Biochemist: How does a small protein grip a mostly helical surface where leucines and aromatic rings lie among polar side chains? It has to cover the greasy parts without stranding polar groups away from water. The target here is the ribonuclease VapC.

Its sequence is: MAIVIDASATLSWLFGEDDPGEWIENHLQAGRLIAPSLWQLEVAHAVLKKERQRHLTRQQADSFLGLLDALPIEIVPPPLRTLQQIAVVARPHQLSAYDATYLDLVIRRQAELLTLDQNLRDAARRLGIPLIEKST

The starting minibinder is: MTDEERAAAVAAAEERYEAKFDRAFEEWKAEGVKGGMEAFLDIDDPLQDELDAELEAIGHPTTERRRERRERRRAFRR

Structure prediction before any mutation:
Amino acid sequence: MAIVIDASATLSWLFGEDDPGEWIENHLQAGRLIAPSLWQLEVAHAVLKKERQRHLTRQQADSFLGLLDALPIEIVPPPLRTLQQIAVVARPHQLSAYDATYLDLVIRRQAELLTLDQNLRDAARRLGIPLIEKST
Amino acid sequence: MTDEERAAAVAAAEERYEAKFDRAFEEWKAEGVKGGMEAFLDIDDPLQDELDAELEAIGHPTTERRRERRERRRAFRR
């Protein structure tokens, strides 16, 4: 069964802010992770932002981007959707269009969801979508 | 020391730093990105200090590199 990972979980793992490394690392090694192409933009943006804010050198940022590129995550291209079809997914859960892209992929692939975003987690619970949880 | 010898010494120092950086990065990755980005930055800071010391010994300016590194670490930890 595939697991959809979003940028919030990926960046928490990489930046170490919530110390999710052990439980996310296990899923990275299992090789069942998928993400929409939007994920690439979101994680690249976050790393480049830290470089622009001078939190990272160019060499450090390039190394982190290379690490993210090498993750065993299958990038799934978006299906054709009208703007109204995107809204159908987003509105019932008060999601952004960006979050709706993740939820749509979860539904299409009958996947589990790995996210730290509370809005996505709440939507998943309402729909009976399995959430990947921290071991505590 | 000639200009050519100085340039070669700078390139050699940079190559030594890059090798240490790459080794440290691979080890940190192999441990599961332990401690996240901040832990890697803590490992890289003394490696950059070593490079700066080598460049200073050659007469190559490092003041801006040291200042920028200090500012990055303060901003990140705040």

Structural biologist: Every structure and binding effect we discuss is predicted by computation, with none measured at the bench. Each mutant is built on and compared with the reference, the best design so far.

Biochemist: What does F21->Y do? In the binder's first helix, F21 lies against target Q59, Q60 and S63.

Structural biologist: Computed binding goes up, and this becomes the reference. Tyrosine keeps those contacts and hydrogen-bonds to target S63 and the Q59 backbone, while binder E18 gains a bond to Q59. A hydroxyl probably suits a ring in such polar surroundings.

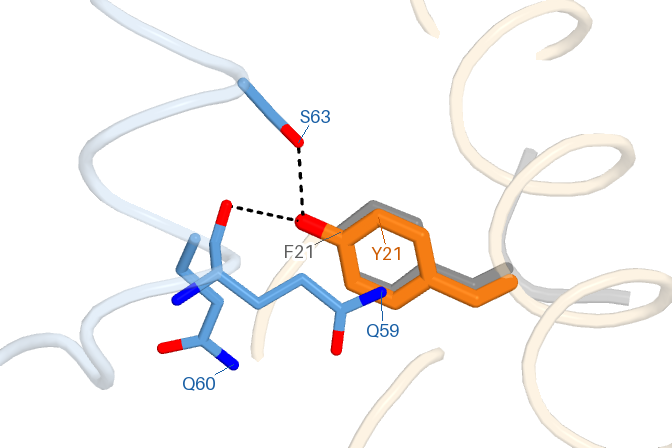
F21->Y, with the old side chain gray, the new one orange, and target Q59, Q60 and S63 blue. Here and below, any dashes link polar atoms that lie close in one sampled model; the discussion ignores those that don't recur across predictions.

Biochemist: And F25->N/E71->D? F25 covers target S63, F64 and L67, while E71, in the third helix, has no lasting target contact.

Structural biologist: It ranks far lower, with no reliable placement on the target. Losing a ring over hydrophobic residues is the likely cause, though the changes aren't separated.

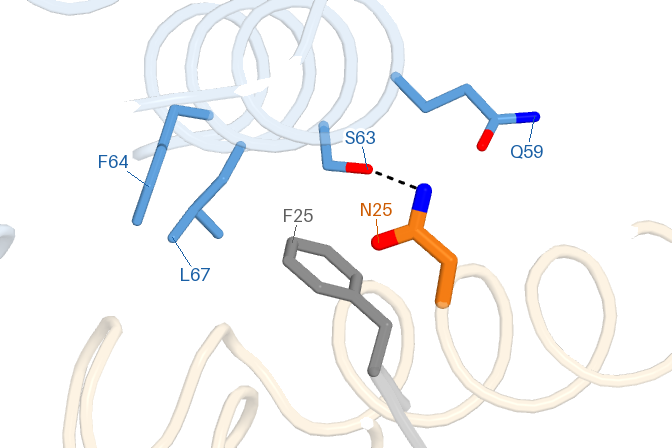
F25->N, with target Q59, S63, F64 and L67.

Biochemist: What about Y17->L/Y21->Q/V33->Y? Y17 grazes target Q59, Y21 bonds to Q59 and S63, and V33, in the binder's loop, rests on target W13 and L14.

Structural biologist: Computed binding goes down sharply, and the bound arrangement is uncertain. Removing either ring or crowding the loop could be responsible.

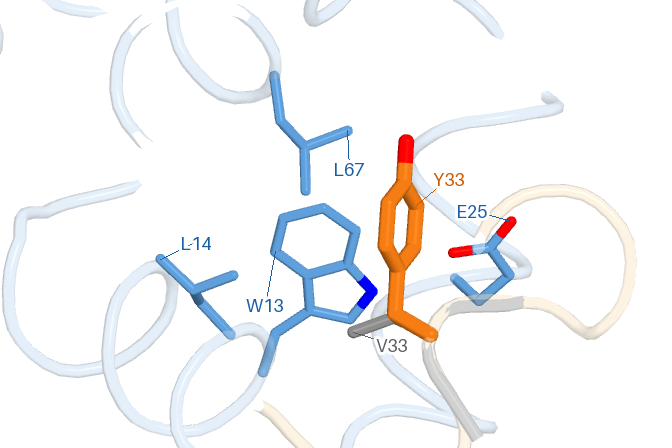
V33->Y overlaid on the earlier pose, with target W13, L14, E25 and L67.

Biochemist: How does F25->Y/R72->L fare? F25 sits on target S63, F64 and L67, and R72, in the third helix, runs along target R54 through T57.

Structural biologist: This mutant ranks lower. Y25 bonds to the target's S63 backbone but leaves F64 and L67, and L72 reaches only R54. The new bond apparently can't repay the combined loss of packing.

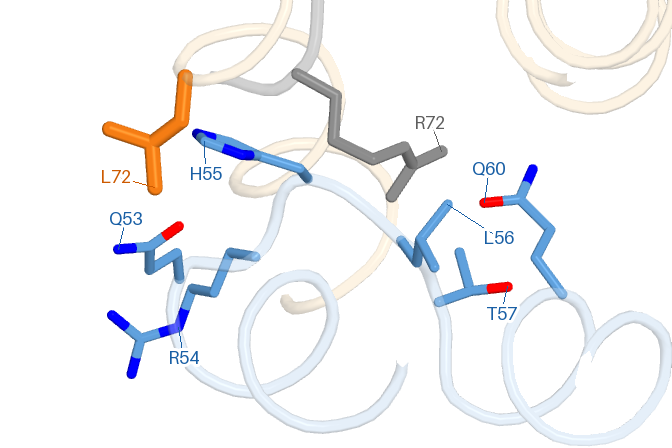
R72->L, with target R54, H55, L56 and T57.

Biochemist: Take E18->D/Y21->P/E38->Q. E18 and Y21 both bond to target Q59, and E38, in the second helix, has no regular target partner.

Structural biologist: It ranks much lower, and no dependable complex emerges. Proline removes the tyrosine's contacts and may disrupt the helix, although the shorter aspartate could also contribute.

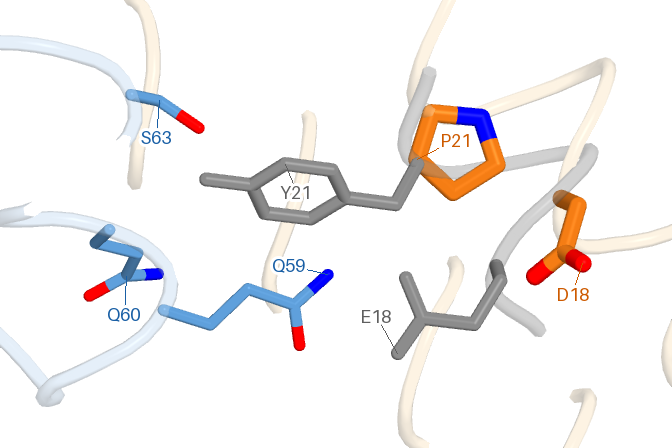
Y21->P and E18->D, with target Q59, Q60 and S63.

Biochemist: What of M37->F? This second-helix methionine nestles among target F15, K50, L56 and F64, with a backbone-to-backbone hydrogen bond to L14.

Structural biologist: Computed binding goes down. The backbone bond survives, and the ring meets target L14, F15 and F64 but misses K50 and L56. A flexible chain probably follows this surface better.

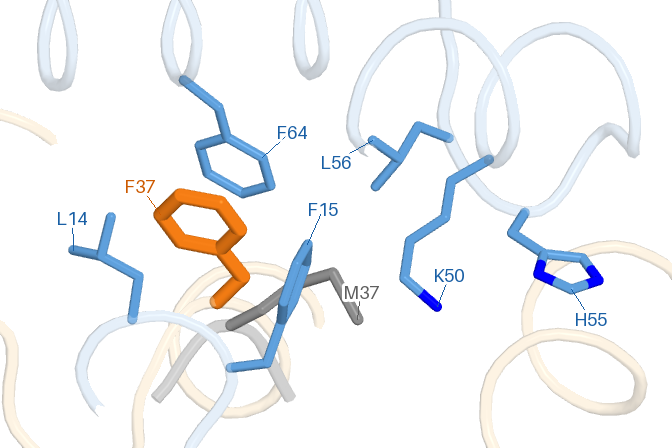
M37->F, with target L14, F15, K50, L56 and F64.

Biochemist: And Y17->L/E18->S/G36->K? Y17 brushes target Q59, E18 bonds to it, and the loop's G36 skims target L14, F15 and G16.

Structural biologist: That ranks far lower, without a trustworthy pose. The lost ring, a lost hydrogen bond or new bulk in the loop might each matter.

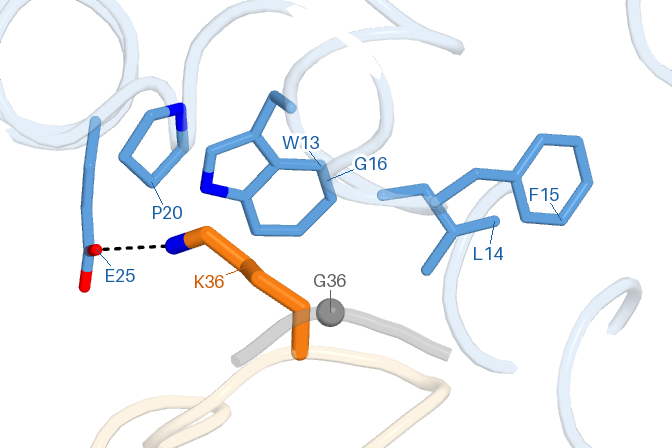
G36->K, with target W13, L14, F15 and G16.

Biochemist: Suppose we take V33->G alone, removing the side chain that meets target W13 and L14.

Structural biologist: Computed binding goes down. G33 makes no persistent contact, and binder Y21 and F25 lose packing against target S63 and L67, respectively. Valine seems to help seat this version of the binder.

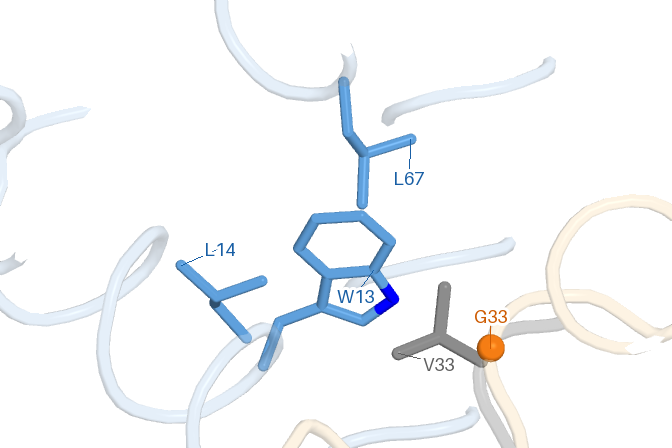
V33->G, with target W13, L14 and L67.

Biochemist: What happens with F25->R, replacing the ring over target S63, F64 and L67?

Structural biologist: It ranks far lower and can't be placed with confidence. This change stands alone, suggesting that the hydrophobic patch tolerates a charge poorly in place of the ring.

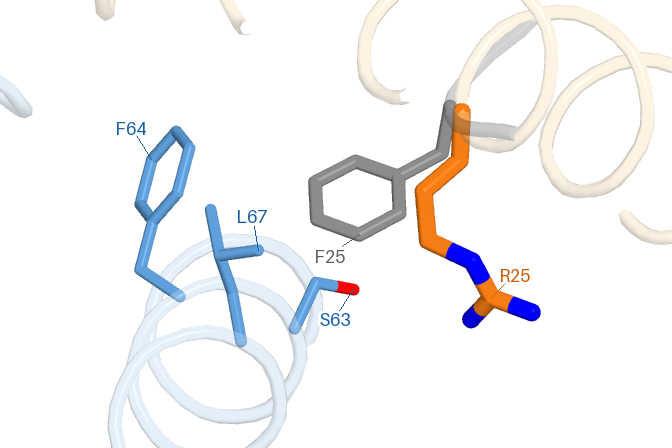
F25->R overlaid on the earlier pose, with target S63, F64 and L67.

Biochemist: How about A19->R/W28->Y/P46->E? W28, in the first helix, lies on target F64 and L67. The other two have no consistent target contact.

Structural biologist: This ranks higher, and all three changes enter the reference. Y28 packs against only F64, while R19 and E46 stay off the target. Binder Y21 loses its packing with target Q60, and binder E68 its salt bridge to R54, so the contacts don't explain the gain. Replacing a helical proline might help, but nothing isolates that.

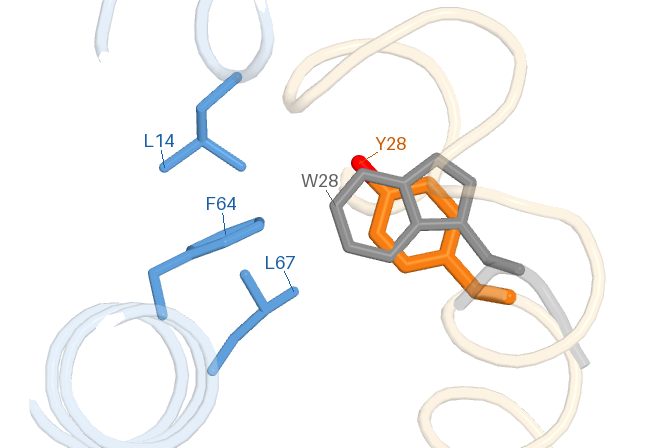
W28->Y, with target L14, F64 and L67.

Biochemist: And Y17->V, in the first helix, where tyrosine lightly touches target Q59?

Structural biologist: Computed binding goes down steeply, leaving no credible pose. So faint a contact doesn't account for that. Perhaps the ring supports the binder's fold, or beta-branched valine weakens the helix.

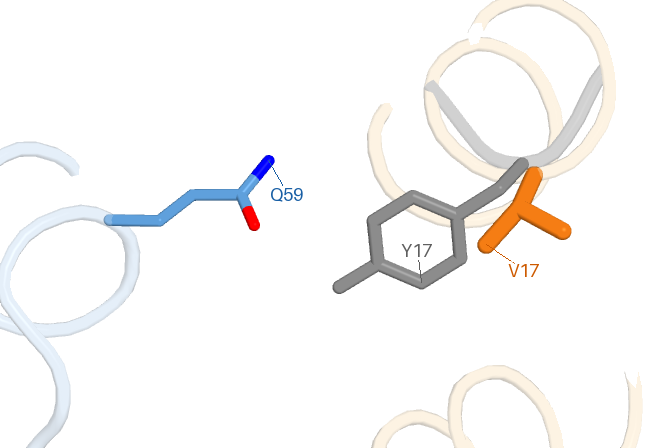
Y17->V, with target Q59.

Biochemist: What does V33->G do in the present reference, where valine rests on target W13?

Structural biologist: Here computed binding goes up, and glycine is kept. It only skims target W13, E25 and L67, but the binder's G35 backbone now bonds to E25, Y28 reaches L67, and L41 meets F64. Binder Y21 gives up its Q59 backbone bond, and F25 its L67 contact. The opposite outcome suggests that the three intervening changes let the loop settle differently.

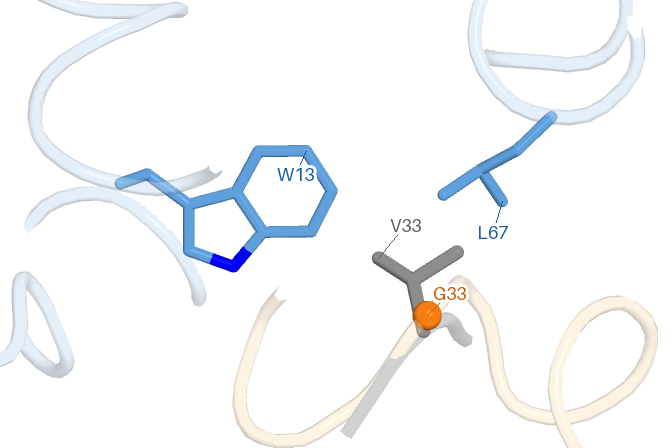
V33->G, with the old binder overlaid on the new pose beside target W13 and L67.

Biochemist: Consider H60->Y/F76->M. The binder's H60 is in a loop with no stable target contact, and F76, in the third helix, grazes target F15, K50 and H55.

Structural biologist: The pair ranks higher and is carried forward. M76 fits against target K50, H55 and L56, while Y60 remains unengaged. Methionine's flexibility is a plausible reason, though an indirect effect of Y60 can't be excluded.

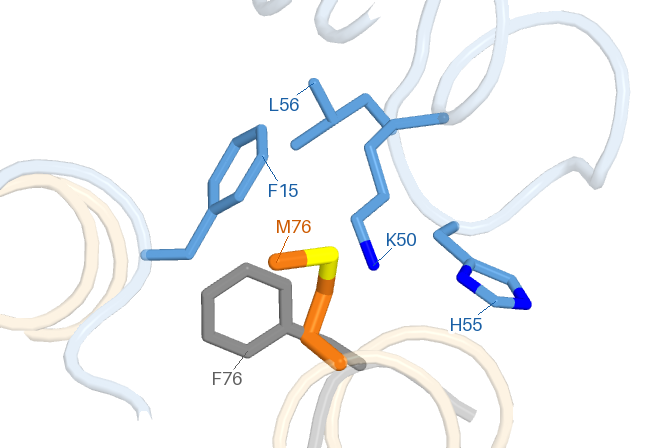
F76->M, with target F15, K50, H55 and L56.

Biochemist: What about K29->R/K34->H? K29, in the first helix, leans on target L67 and A70, and the loop's K34 on target E25.

Structural biologist: It ranks much lower. R29 merely brushes target G66 and A70, and H34 loses contact. The bond from binder G35 to E25 goes too, as does L41's packing on F64. Binder Y21 and F25 regain earlier contacts, which apparently can't offset the loosened loop.

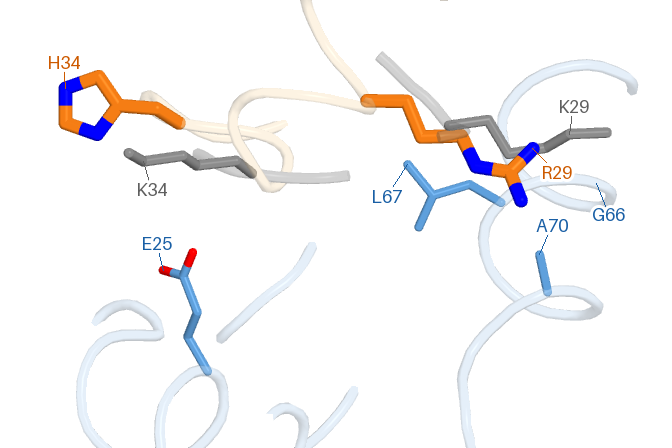
K29->R and K34->H, with target E25, G66, L67 and A70.

Biochemist: And G35->S, where the loop backbone bonds to target E25?

Structural biologist: Computed binding goes down a long way. S35 disengages, and binder M37 loses its backbone bond to target L14, although new bonds form elsewhere. Glycine may permit a turn that serine disfavors.

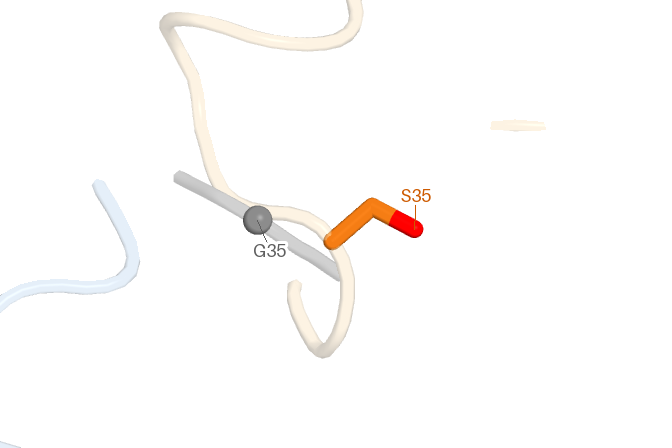
G35->S, with the old binder overlaid on the new pose and no target residue near enough to draw.

Biochemist: How does Y21->L/G36->S/A75->L compare? Y21 contacts target Q59 and bonds to S63, G36 skims W13, L14 and E25, and third-helix A75 touches H55.

Structural biologist: It ranks far lower, with no convincing bound arrangement. Leucine can't supply the tyrosine's hydrogen bond, but enlarging either small residue could also hurt.

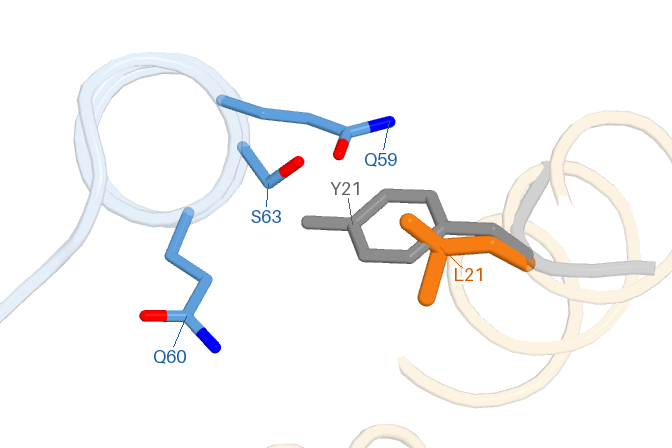
Y21->L overlaid on the earlier pose, with target Q59, Q60 and S63.

Biochemist: What comes of G32->Y/M76->W? The loop's G32 grazes target W13, L67 and L71, and M76 lies against K50, H55 and L56.

Structural biologist: Computed binding goes down. Y32 makes a backbone bond to target W13 and packs against target E25, L28 and Q29. However, W76 misses L56, and binder K29 and L41 lose A70 and F64, respectively. Those losses may outweigh the added contacts.

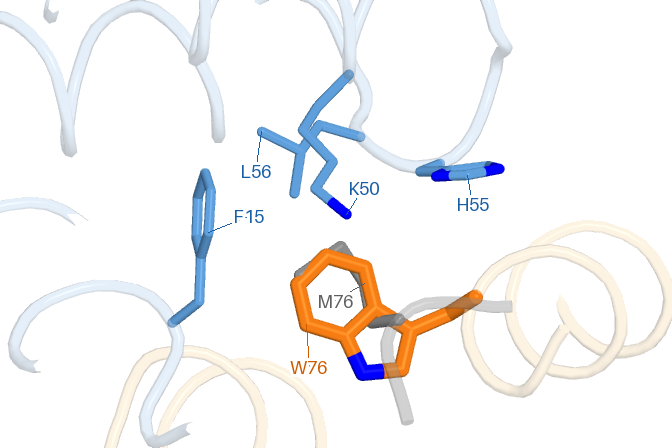
M76->W, with target F15, K50, H55 and L56.

Biochemist: And Y28->L, replacing the ring on target F64 and L67?

Structural biologist: That mutant ranks far lower. The leucine holds no lasting contact, and binder K29, G35 and M76 each lose an interaction. Hydrophobicity alone seems insufficient here without a ring's reach.

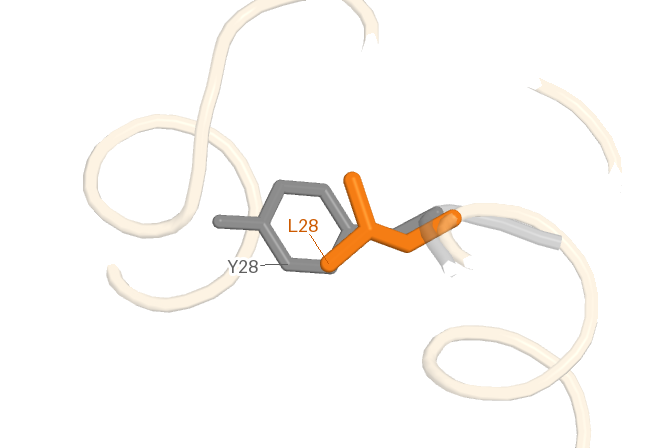
Y28->L, with the old binder overlaid on the new pose and no target residue within drawing range.

Biochemist: What about G33->T, where glycine lightly touches target W13, E25 and L67?

Structural biologist: It ranks lower. Threonine packs against W13 and L67, and binder Y21 and F25 recover contacts, but Y28 loses target L67, K29 loses A70, and G35 loses its E25 bond. This largely reverses the rearrangement that came with glycine, plausibly because threonine is shaped like valine.

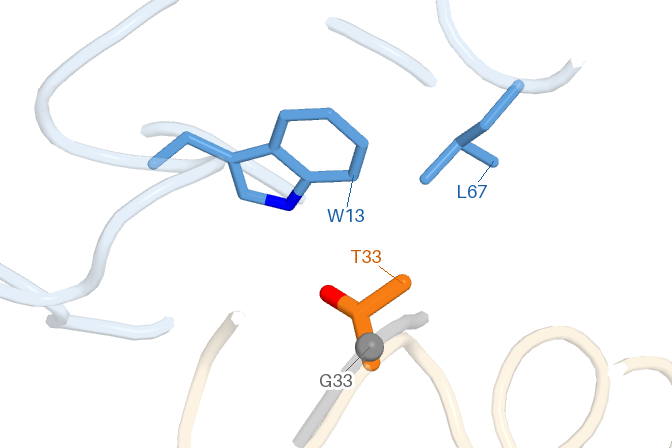
G33->T, with the old binder overlaid on the new pose beside target W13 and L67.

Biochemist: Which design is best overall?

Structural biologist: The one carrying A19->R/F21->Y/W28->Y/V33->G/P46->E/H60->Y/F76->M. It ranks far higher than the start, and its interface is predicted with confidence.

Its sequence is: MTDEERAAAVAAAEERYERKYDRAFEEYKAEGGKGGMEAFLDIDDELQDELDAELEAIGYPTTERRRERRERRRAMRR

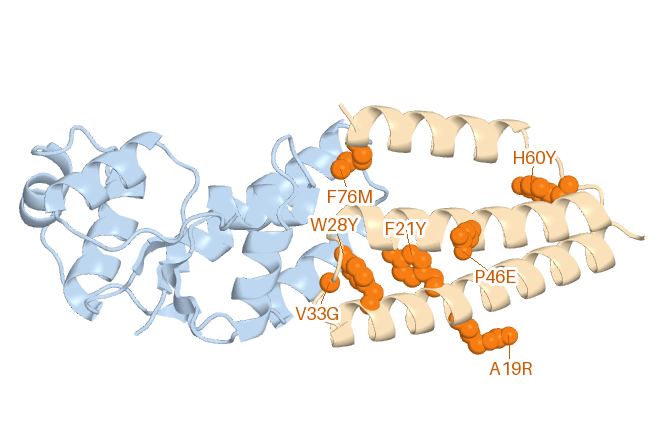
The final complex, with the target pale blue, the binder pale orange, and side chains that differ from the start as orange spheres.

Biochemist: So what does this target want from a binder?

Structural biologist: The predictions favor a hydrophobic center with hydrogen bonds around it. Binder F25 and Y28 supply rings over the target's F64 and L67 patch, joined by F40 and L41 on F64 and by K29 on L67 and A70. Flexible M37 fits among target L14, F15, L56 and F64 while bonding to the L14 backbone. At the polar edge, binder Y21 bonds to target S63, E18 to Q59, and D44 to Q60. From the third helix, long R72, small A75 and flexible M76 cover target K50 and R54 through T57, though their separate contributions are unresolved.

In the final binder's loop, the predictions favor glycine at 33 and 35, apparently so that the backbone can reach target E25. The preference at 33 depends on the surrounding sequence, so a rejected change can be worth revisiting. They disfavor arginine at binder position 25, leucine at 28, phenylalanine at 37 and valine at the seemingly peripheral 17, as well as new contacts that come at the cost of the central packing or the loop's backbone bonds.